# Mutating a minibinder against a bacterial Bro-N domain-containing protein

The target was a bacterial Bro-N domain-containing protein.

Target sequence: MDTHLAVFEGKQIRKLMHHGEWWFSVTDICTVLTESPDGGAYWRKLKQRLLEEGSQVVTFCHGLKLEASDGKKYETDCANTEGVFRIIQSIP

Starting binder sequence: DAMKALNDFLEQLVQVLEDELTPEEAQEIIFEIIEIVLKNKDIEKAINEIKDVLKKYNLKDYVKKAYEKETDPEVRAIGEELLKRLQ

The predicted pose of the binder on its target:
């Protein structure tokens, strides 16, 4: 299945259909929510804290291959729609 | 916090949509809802944009179902406001 793009305030969120539901790039969501140029770095720190806290949020995340800006596909943490709402609620 | 209550209500609505529609029927709707949630920090603008999506896709009955499942008074108040604007 091909990687698709959503556009939010001039920024892109990658998504794909996987096993009958939409999955969204968590690092792209973090970039949008925090206005950080490095949503991947933000996500890595947040994910570690959530895991250390025993949060259920990470259970909604799975590594899926998404196309990056260089046209190559890389394994990227993605969340389904429930996971997206949970991540949004976890960011102050 | 009104924005949190809106996001909680919208999560319930998305669940209802995923339960009752095929992924193909629901995808554009759910995506528009997520975009509004991600972009808006102002509760009045967010509610107004959500209302427009609800009217565009004729979702009043699904909003009623989500409202009926909610127990938190602050979240239910969001559902009531959305239903009022859809009359």
């Amino acid at each position: 299945m091909d990687t698709h793009l959503a556009v939010f305030e001039g920024k892109q969120i990658r998504k794909l259909m996987h096993h009958g539901e939409w999955w969204f790039s968590v690092t792209d969501i973090c970039t949008v929510l925090t206005e950080s140029p490095d949503g991947g770095a933000y996500w890595r720190k947040l994910k570690q804290r959530l895991l250390e806290e025993g949060s259920q949020v990470v259970t909604f995340c799975h590594g899926l291959k998404l196309e990056a800006s260089d046209g190559k596909k890389y394994e990227t943490d993605c969340a389904n729609t429930e996971g997206v709402f949970r991540i949004i609620q976890s960011i102050p | 916090d009104a924005m949190k209550a809106l996001n909680d209500f919208l999560e319930q609505l998305v669940q209802v949509l995923e339960d009752e529609l095929t992924p193909e029927e629901a995808q554009e709707i759910i995506f528009e809802i997520i975009e509004i949630v991600l972009k808006n920090k102002d509760i009045e603008k967010a509610i107004n944009e959500i209302k427009d999506v609800l009217k565009k896709y004729n979702l009043k009955d699904y909003v009623k179902k989500a409202y009926e499942k909610e127990t938190d008074p602050e979240v239910r108040a969001i559902g009531e406001e959305l239903l009022k604007r859809l009359q």

Every structure and outcome here was computed, and none was confirmed by experiment.

## Trial 1: I34N/K39Q

The binder mutations I34N/K39Q scored far below the starting design. Both sat in the binder's second helix, where I34 had rested against the target's F24 and F85, and K39 against its E9. The variant could not be placed reliably on the target. A polar amide between two aromatic rings was a plausible problem, though K39Q may have contributed.

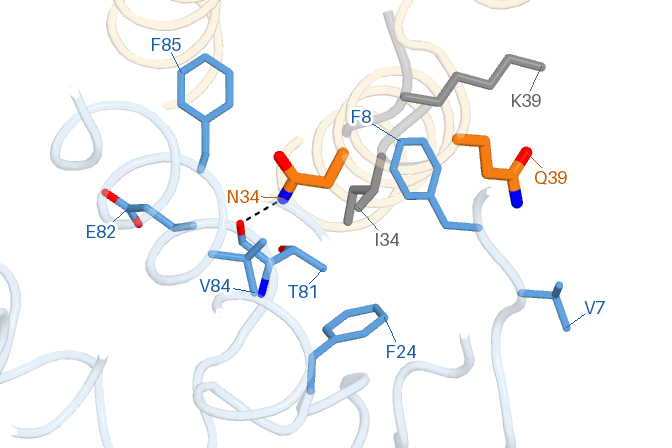
I34N/K39Q near target F8, F24 and F85, with old side chains in gray, new ones in orange and target residues in blue. Throughout, dashed lines are the polar contacts of just the one model drawn; the text counts only contacts that most of the models share.

## Trial 2: N7Q/D8E

N7Q/D8E, in the first helix, was predicted to be harmless. Each side chain grew by one carbon. Q7 only grazed the target's F85, I88 and Q89, as N7 had, while E8 gave up D8's hydrogen bond to target Q89. That bond appeared dispensable, and the starting design remained the running best.

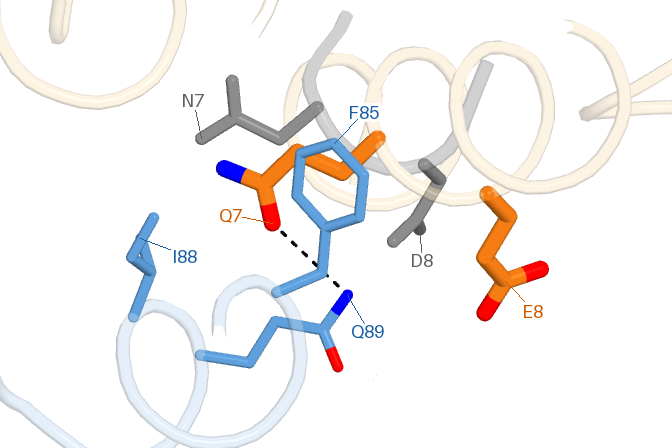
N7Q/D8E beside target F85, I88 and Q89.

## Trial 3: F31Q/I34T

F31Q/I34T underperformed the starting design in silico. In the second helix, F31 had lain against the target's A6, K15 and F24, next to I34's contacts with F24 and F85. No dependable binding arrangement emerged for the variant. Making two neighboring hydrophobic residues polar probably left this aromatic surface poorly covered.

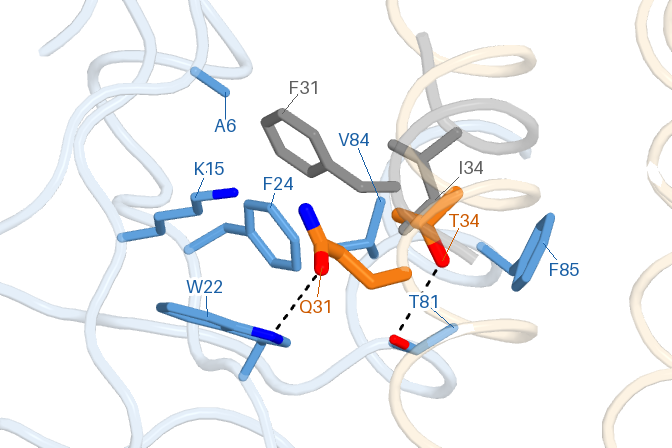
F31Q/I34T with target A6, K15, F24 and F85.

## Trial 4: F31Y/I33L

The calculation disfavored F31Y/I33L. Both mutations were chemically modest: one added a hydroxyl to the ring that met target A6, K15 and F24, and the other reshaped a side chain that only brushed target F85. Yet the variant's position on the target was uncertain, leaving no contacts to explain the loss.

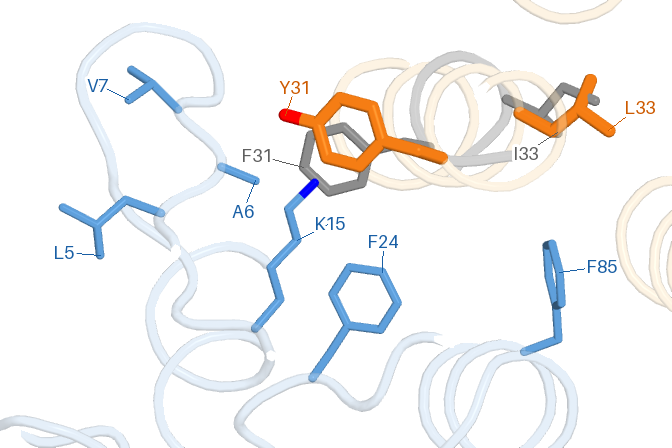
F31Y/I33L near target A6, K15, F24 and F85.

## Trial 5: L10Y/L38G

L10Y/L38G was predicted to be very harmful. L10, in the first helix, had leaned on the target's F85, while L38, in the second, had nestled among its F8, L33 and I88. The variant found no reliable placement. Glycine removes the side chain and tends to destabilize helices, and tyrosine demands more room than leucine, so either could have been responsible.

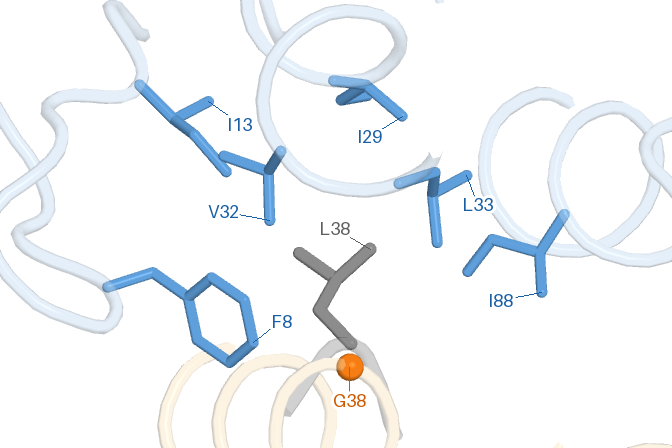
L38G with target F8, L33 and I88, the variant laid onto the earlier design's pose.

## Trial 6: D8F/E11Q

D8F/E11Q scored level with the starting design. The binder's new F8 lay against target Q89 in place of a hydrogen bond. Its E11, in the first helix, had been in a mixed environment: touching target F85 and forming a salt bridge with R86, but close to the like-charged E82. Q11 kept only the F85 contact, so losing an attraction and a repulsion together may have evened out.

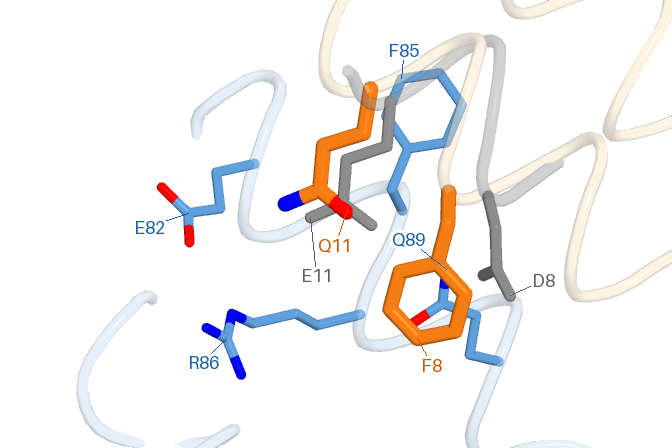
D8F/E11Q beside target E82, F85, R86 and Q89.

## Trial 7: E11I/F31A

With E11I/F31A, the calculation showed no real preference over the starting design. I11 made nonpolar contact with the target's E82 and F85, while A31 gave up the phenylalanine's contacts except for a light touch on target A6. Binder I34 also reached target V84, and D8 lost its hydrogen bond. A gain at one position might have masked a loss at the other.

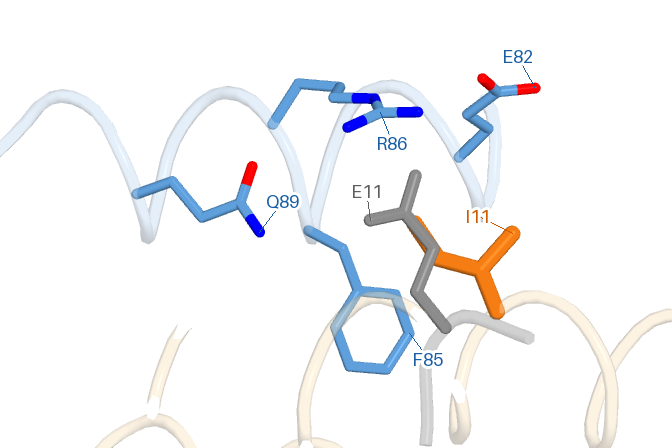
E11I with target E82, F85, R86 and Q89.

## Trial 8: E11I

E11I alone outperformed the starting design in silico and became the running best. Isoleucine fitted against the target's E82, F85 and R86, and binder K4 and N7 gained contacts with target Q89. Charged residues have greasy stems, and covering those and the F85 ring, without repelling E82, apparently outweighed the lost salt bridge. The comparison with trial 7 also suggested that F31A had carried a cost there.

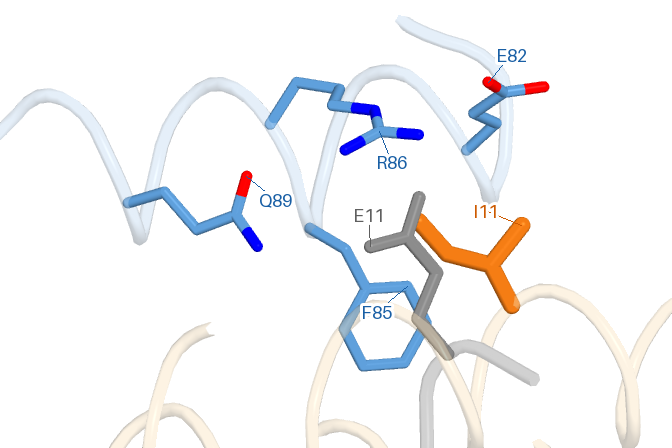
E11I against target E82, F85 and R86.

## Trial 9: E18K/F31K

E18K/F31K scored below the running best, which now carried I11. In the first helix, K18 removed a like-charge pairing with target E21 but lost E18's hydrogen bond to target T81. K31 traded contact with target F24 for W22 and brought its positive charge near the target's K15. That repulsion and the lost bond were both possible costs.

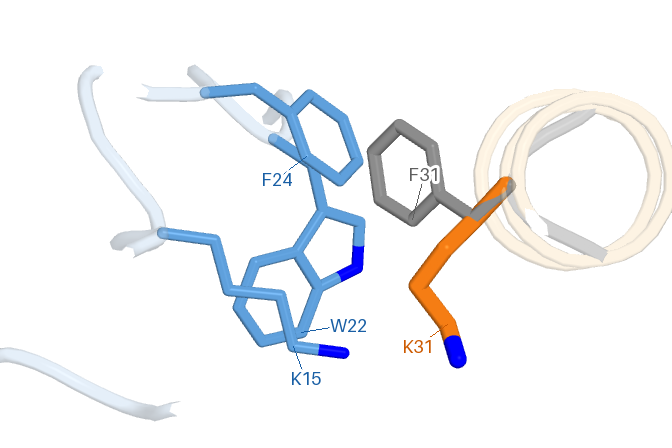
F31K with target K15, W22 and F24, the old binder laid onto the new pose.

## Trial 10: E18Q/F31K

E18Q/F31K was likewise predicted to be harmful. Q18 only skimmed the target's E21 and T81, and K31 now rested on target A6. No repulsion from target K15 appeared, so that could not explain both results. Both variants had lost position 31's contact with target F24, the hydrogen bond to T81, and a salt bridge from binder D8 to target R86.

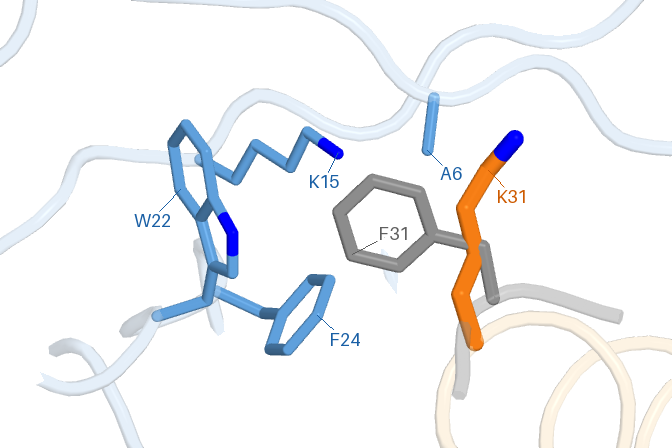
F31K near target A6, K15, W22 and F24.

## Trial 11: N7L/Q15K

The calculation favored N7L/Q15K, making it the running best. L7 kept the asparagine's contacts with target F85 and Q89 and added the hydrophobic I88. Further along the first helix, the binder's new K15 formed a salt bridge with target E82, which Q15 had scarcely reached. Both changes suited their surroundings chemically, and the pair came out ahead although binder L10 lost contact with F85 and E18 lost its hydrogen bond.

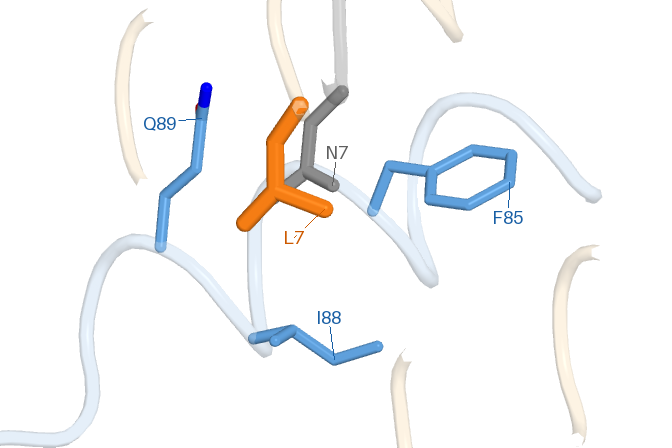
N7L beside target F85, I88 and Q89.

## Trial 12: L7Q

L7Q left the prediction essentially unchanged, and leucine was retained. Glutamine lost contact with target I88, but still met F85 and Q89 and added a hydrogen bond to Q89. Several second-helix contacts shifted as well. Position 7 thus seemed to accept either a nonpolar or a polar side chain of moderate size.

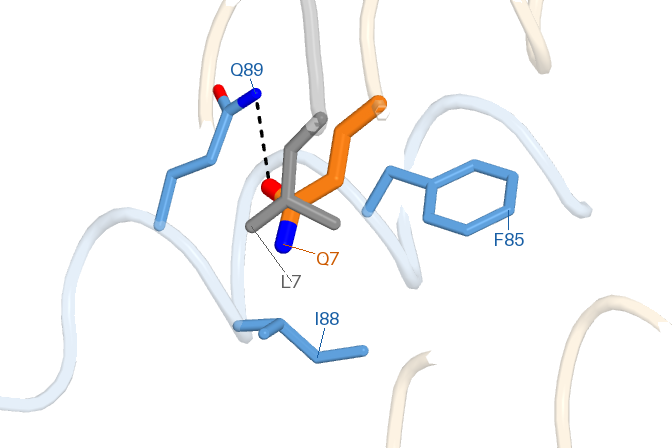
L7Q with target F85, I88 and Q89.

## Trial 13: L10F/I34T

L10F/I34T fell far below the running best in silico. Locally, it looked reasonable: F10 engaged target F85 more fully than L10 had, and T34 kept target F24 and F85 while hydrogen bonding to T81. However, binder I33 lost contact with F85, and V37 with I88. These contacts hardly accounted for so large a drop, though crowding at 10 or polarity at 34 might have contributed.

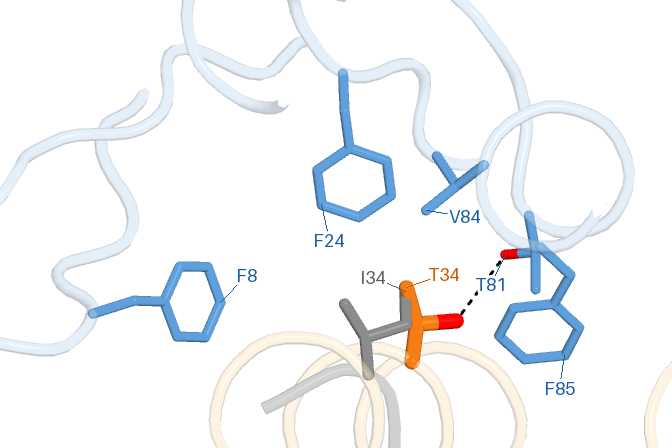
I34T among target F24, T81 and F85.

## Trial 14: I30M/F31A

I30M/F31A scored above the running best and replaced it. M30 touched target T81, as I30 had, while A31 largely withdrew from the target's K15, W22 and F24. Binder Q27 moved its hydrogen bond to the backbone of target W22 and gained contact with E21. L10 regained target F85, though binder K15 lost its salt bridge. The second helix may have settled differently, but neither mutation could be credited alone, particularly given F31A's apparent cost earlier.

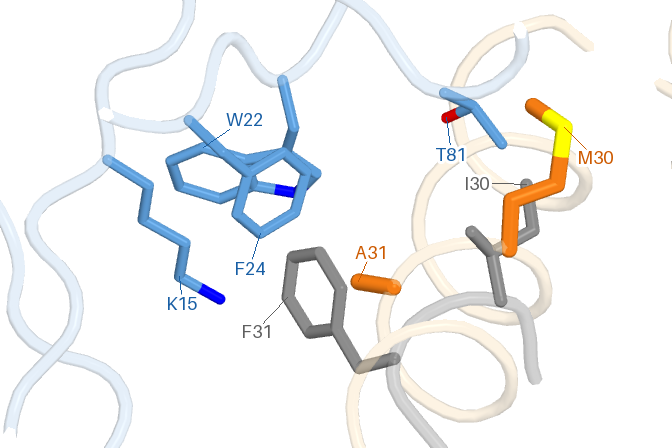
I30M/F31A with target K15, W22, F24 and T81.

## Trial 15: L7Y/K39H

L7Y/K39H was strongly disfavored by the calculation. Y7 kept the target's I88 and Q89 but lost F85, which both leucine and glutamine had reached, and binder K4 came away from Q89. H39 met target F8, whereas K39 had only grazed E9. Tyrosine may have been too bulky for this end of the first helix, although its effect was not isolated.

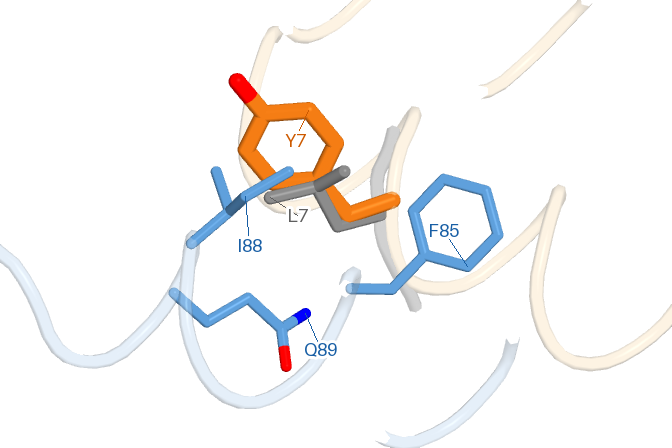
L7Y near target F85, I88 and Q89.

## Trial 16: I11S

I11S, on its own, scored far below the running best. Where isoleucine had covered the target's E82, F85 and R86, serine made only glancing contact with F85 and Q89. Binder K4 also lost target Q89, and V14 lost T81. A small polar side chain apparently could not fill this site, which seemed to support contacts along much of the first helix.

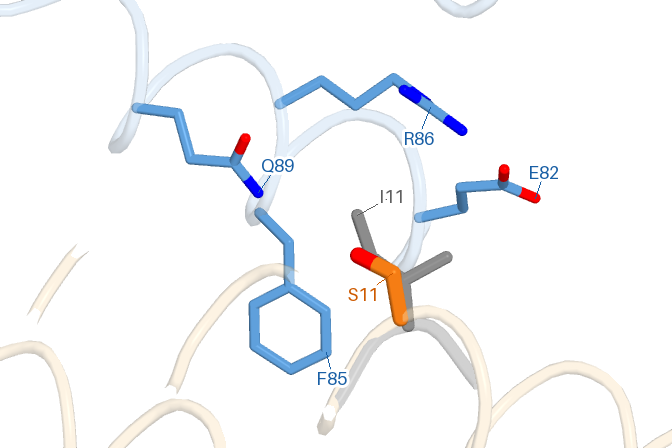
I11S with target E82, F85, R86 and Q89.

## Trial 17: D8N

D8N was predicted to be harmless, and the running best kept its aspartate. Asparagine preserved the hydrogen bond to target Q89 while dropping the negative charge. Together with the earlier variants carrying glutamate and phenylalanine here, this suggested that position 8 was permissive.

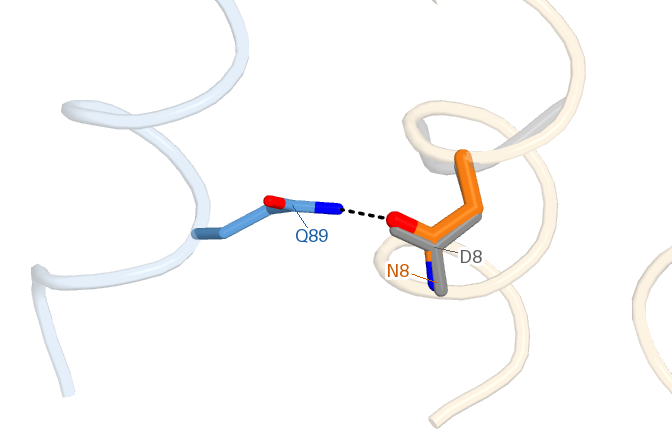
D8N beside target Q89.

## Trial 18: L10F/I11F

L10F/I11F underperformed by a wide margin in silico. F10 hardly reached target F85, and F11 met E82 and R86 but lost F85. As with I11S, binder K4 and V14 lost their contacts, and a new salt bridge from binder E35 to target K15 did not compensate. Two adjacent rings probably fitted poorly, suggesting that shape mattered here as well as hydrophobicity.

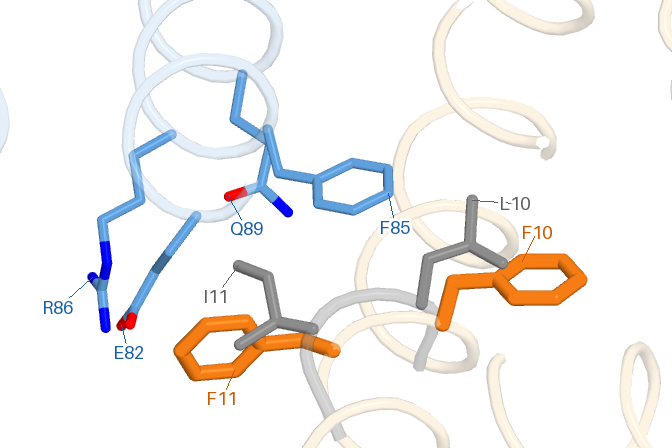
I11F and L10F near target E82, F85 and R86.

## Trial 19: P23N/I34V

P23N/I34V was predicted to be helpful and became the running best. Early in the second helix, N23 hydrogen bonded to the backbone of target G20, where proline had made no consistent contact. V34 lost target V84 but kept F24, T81 and F85, staying nonpolar where asparagine and threonine had not. Binder A31 gained contact with target W22, and binder E35 formed a salt bridge with target K15. The benefit could have come from either mutation.

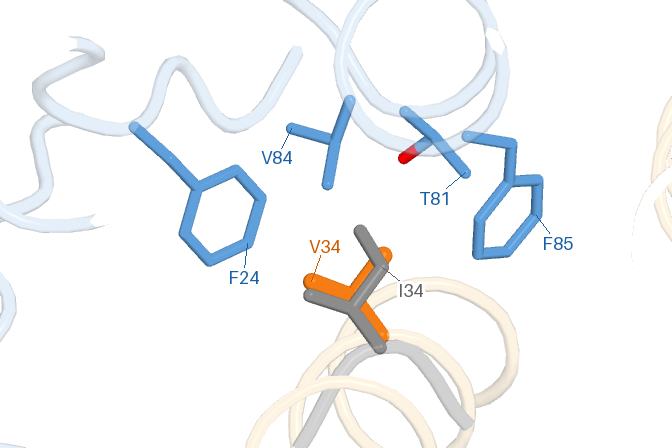
I34V among target F24, T81, V84 and F85.

## The resulting design

The best design overall carried N7L/E11I/Q15K/P23N/I30M/F31A/I34V. It scored far above the starting design, with a confidently predicted interface.

Final binder sequence: DAMKALLDFLIQLVKVLEDELTNEEAQEIMAEIVEIVLKNKDIEKAINEIKDVLKKYNLKDYVKKAYEKETDPEVRAIGEELLKRLQ

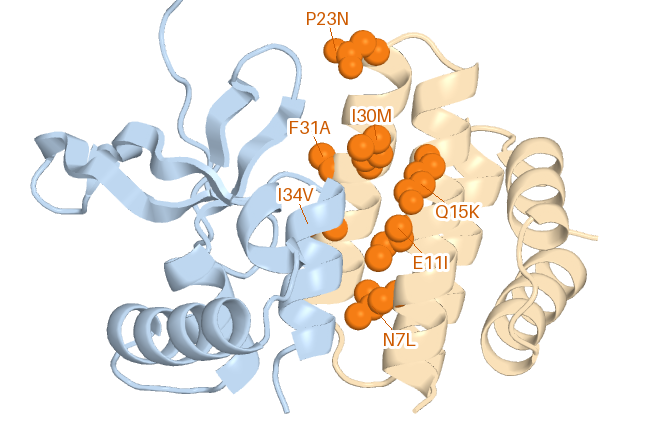
The final complex, with the target in pale blue, the binder in pale orange and side chains that differ from the start as orange spheres.

## What this target wants from a binder

The predictions favored medium-sized hydrophobic side chains around the target's F85, contacted by binder positions 7, 10, 11, 34 and 37. The clearest evidence came from position 11, where isoleucine, spanning target E82, F85 and R86, beat glutamate and far outperformed serine. Position 34 did well with isoleucine or valine against target F24, T81 and F85. Binder L38 occupied a neighboring hydrophobic patch formed by target F8, I13, I29, L33 and I88, while V14 and M30 covered T81.

Around this core, the favored design made polar contacts: binder N23 and Q27 to the backbone of target G20 and W22, K4 and D8 to Q89, binder E35 to target K15, and binder K41 to target E35. Their individual worth was not established. Position 7 accepted leucine or glutamine, position 8 tolerated several chemistries, and position 31 could be alanine alongside M30.

The predictions argued against serine at 11. They also disfavored every variant with an aromatic ring at 7, 10 or 11, a polar residue at 34, glycine at 38, or lysine, glutamine or tyrosine at 31, although each of those came with a second mutation. Overall, they favored a snug aliphatic surface against the target's aromatic rings, with hydrogen bonds and charges at its rim.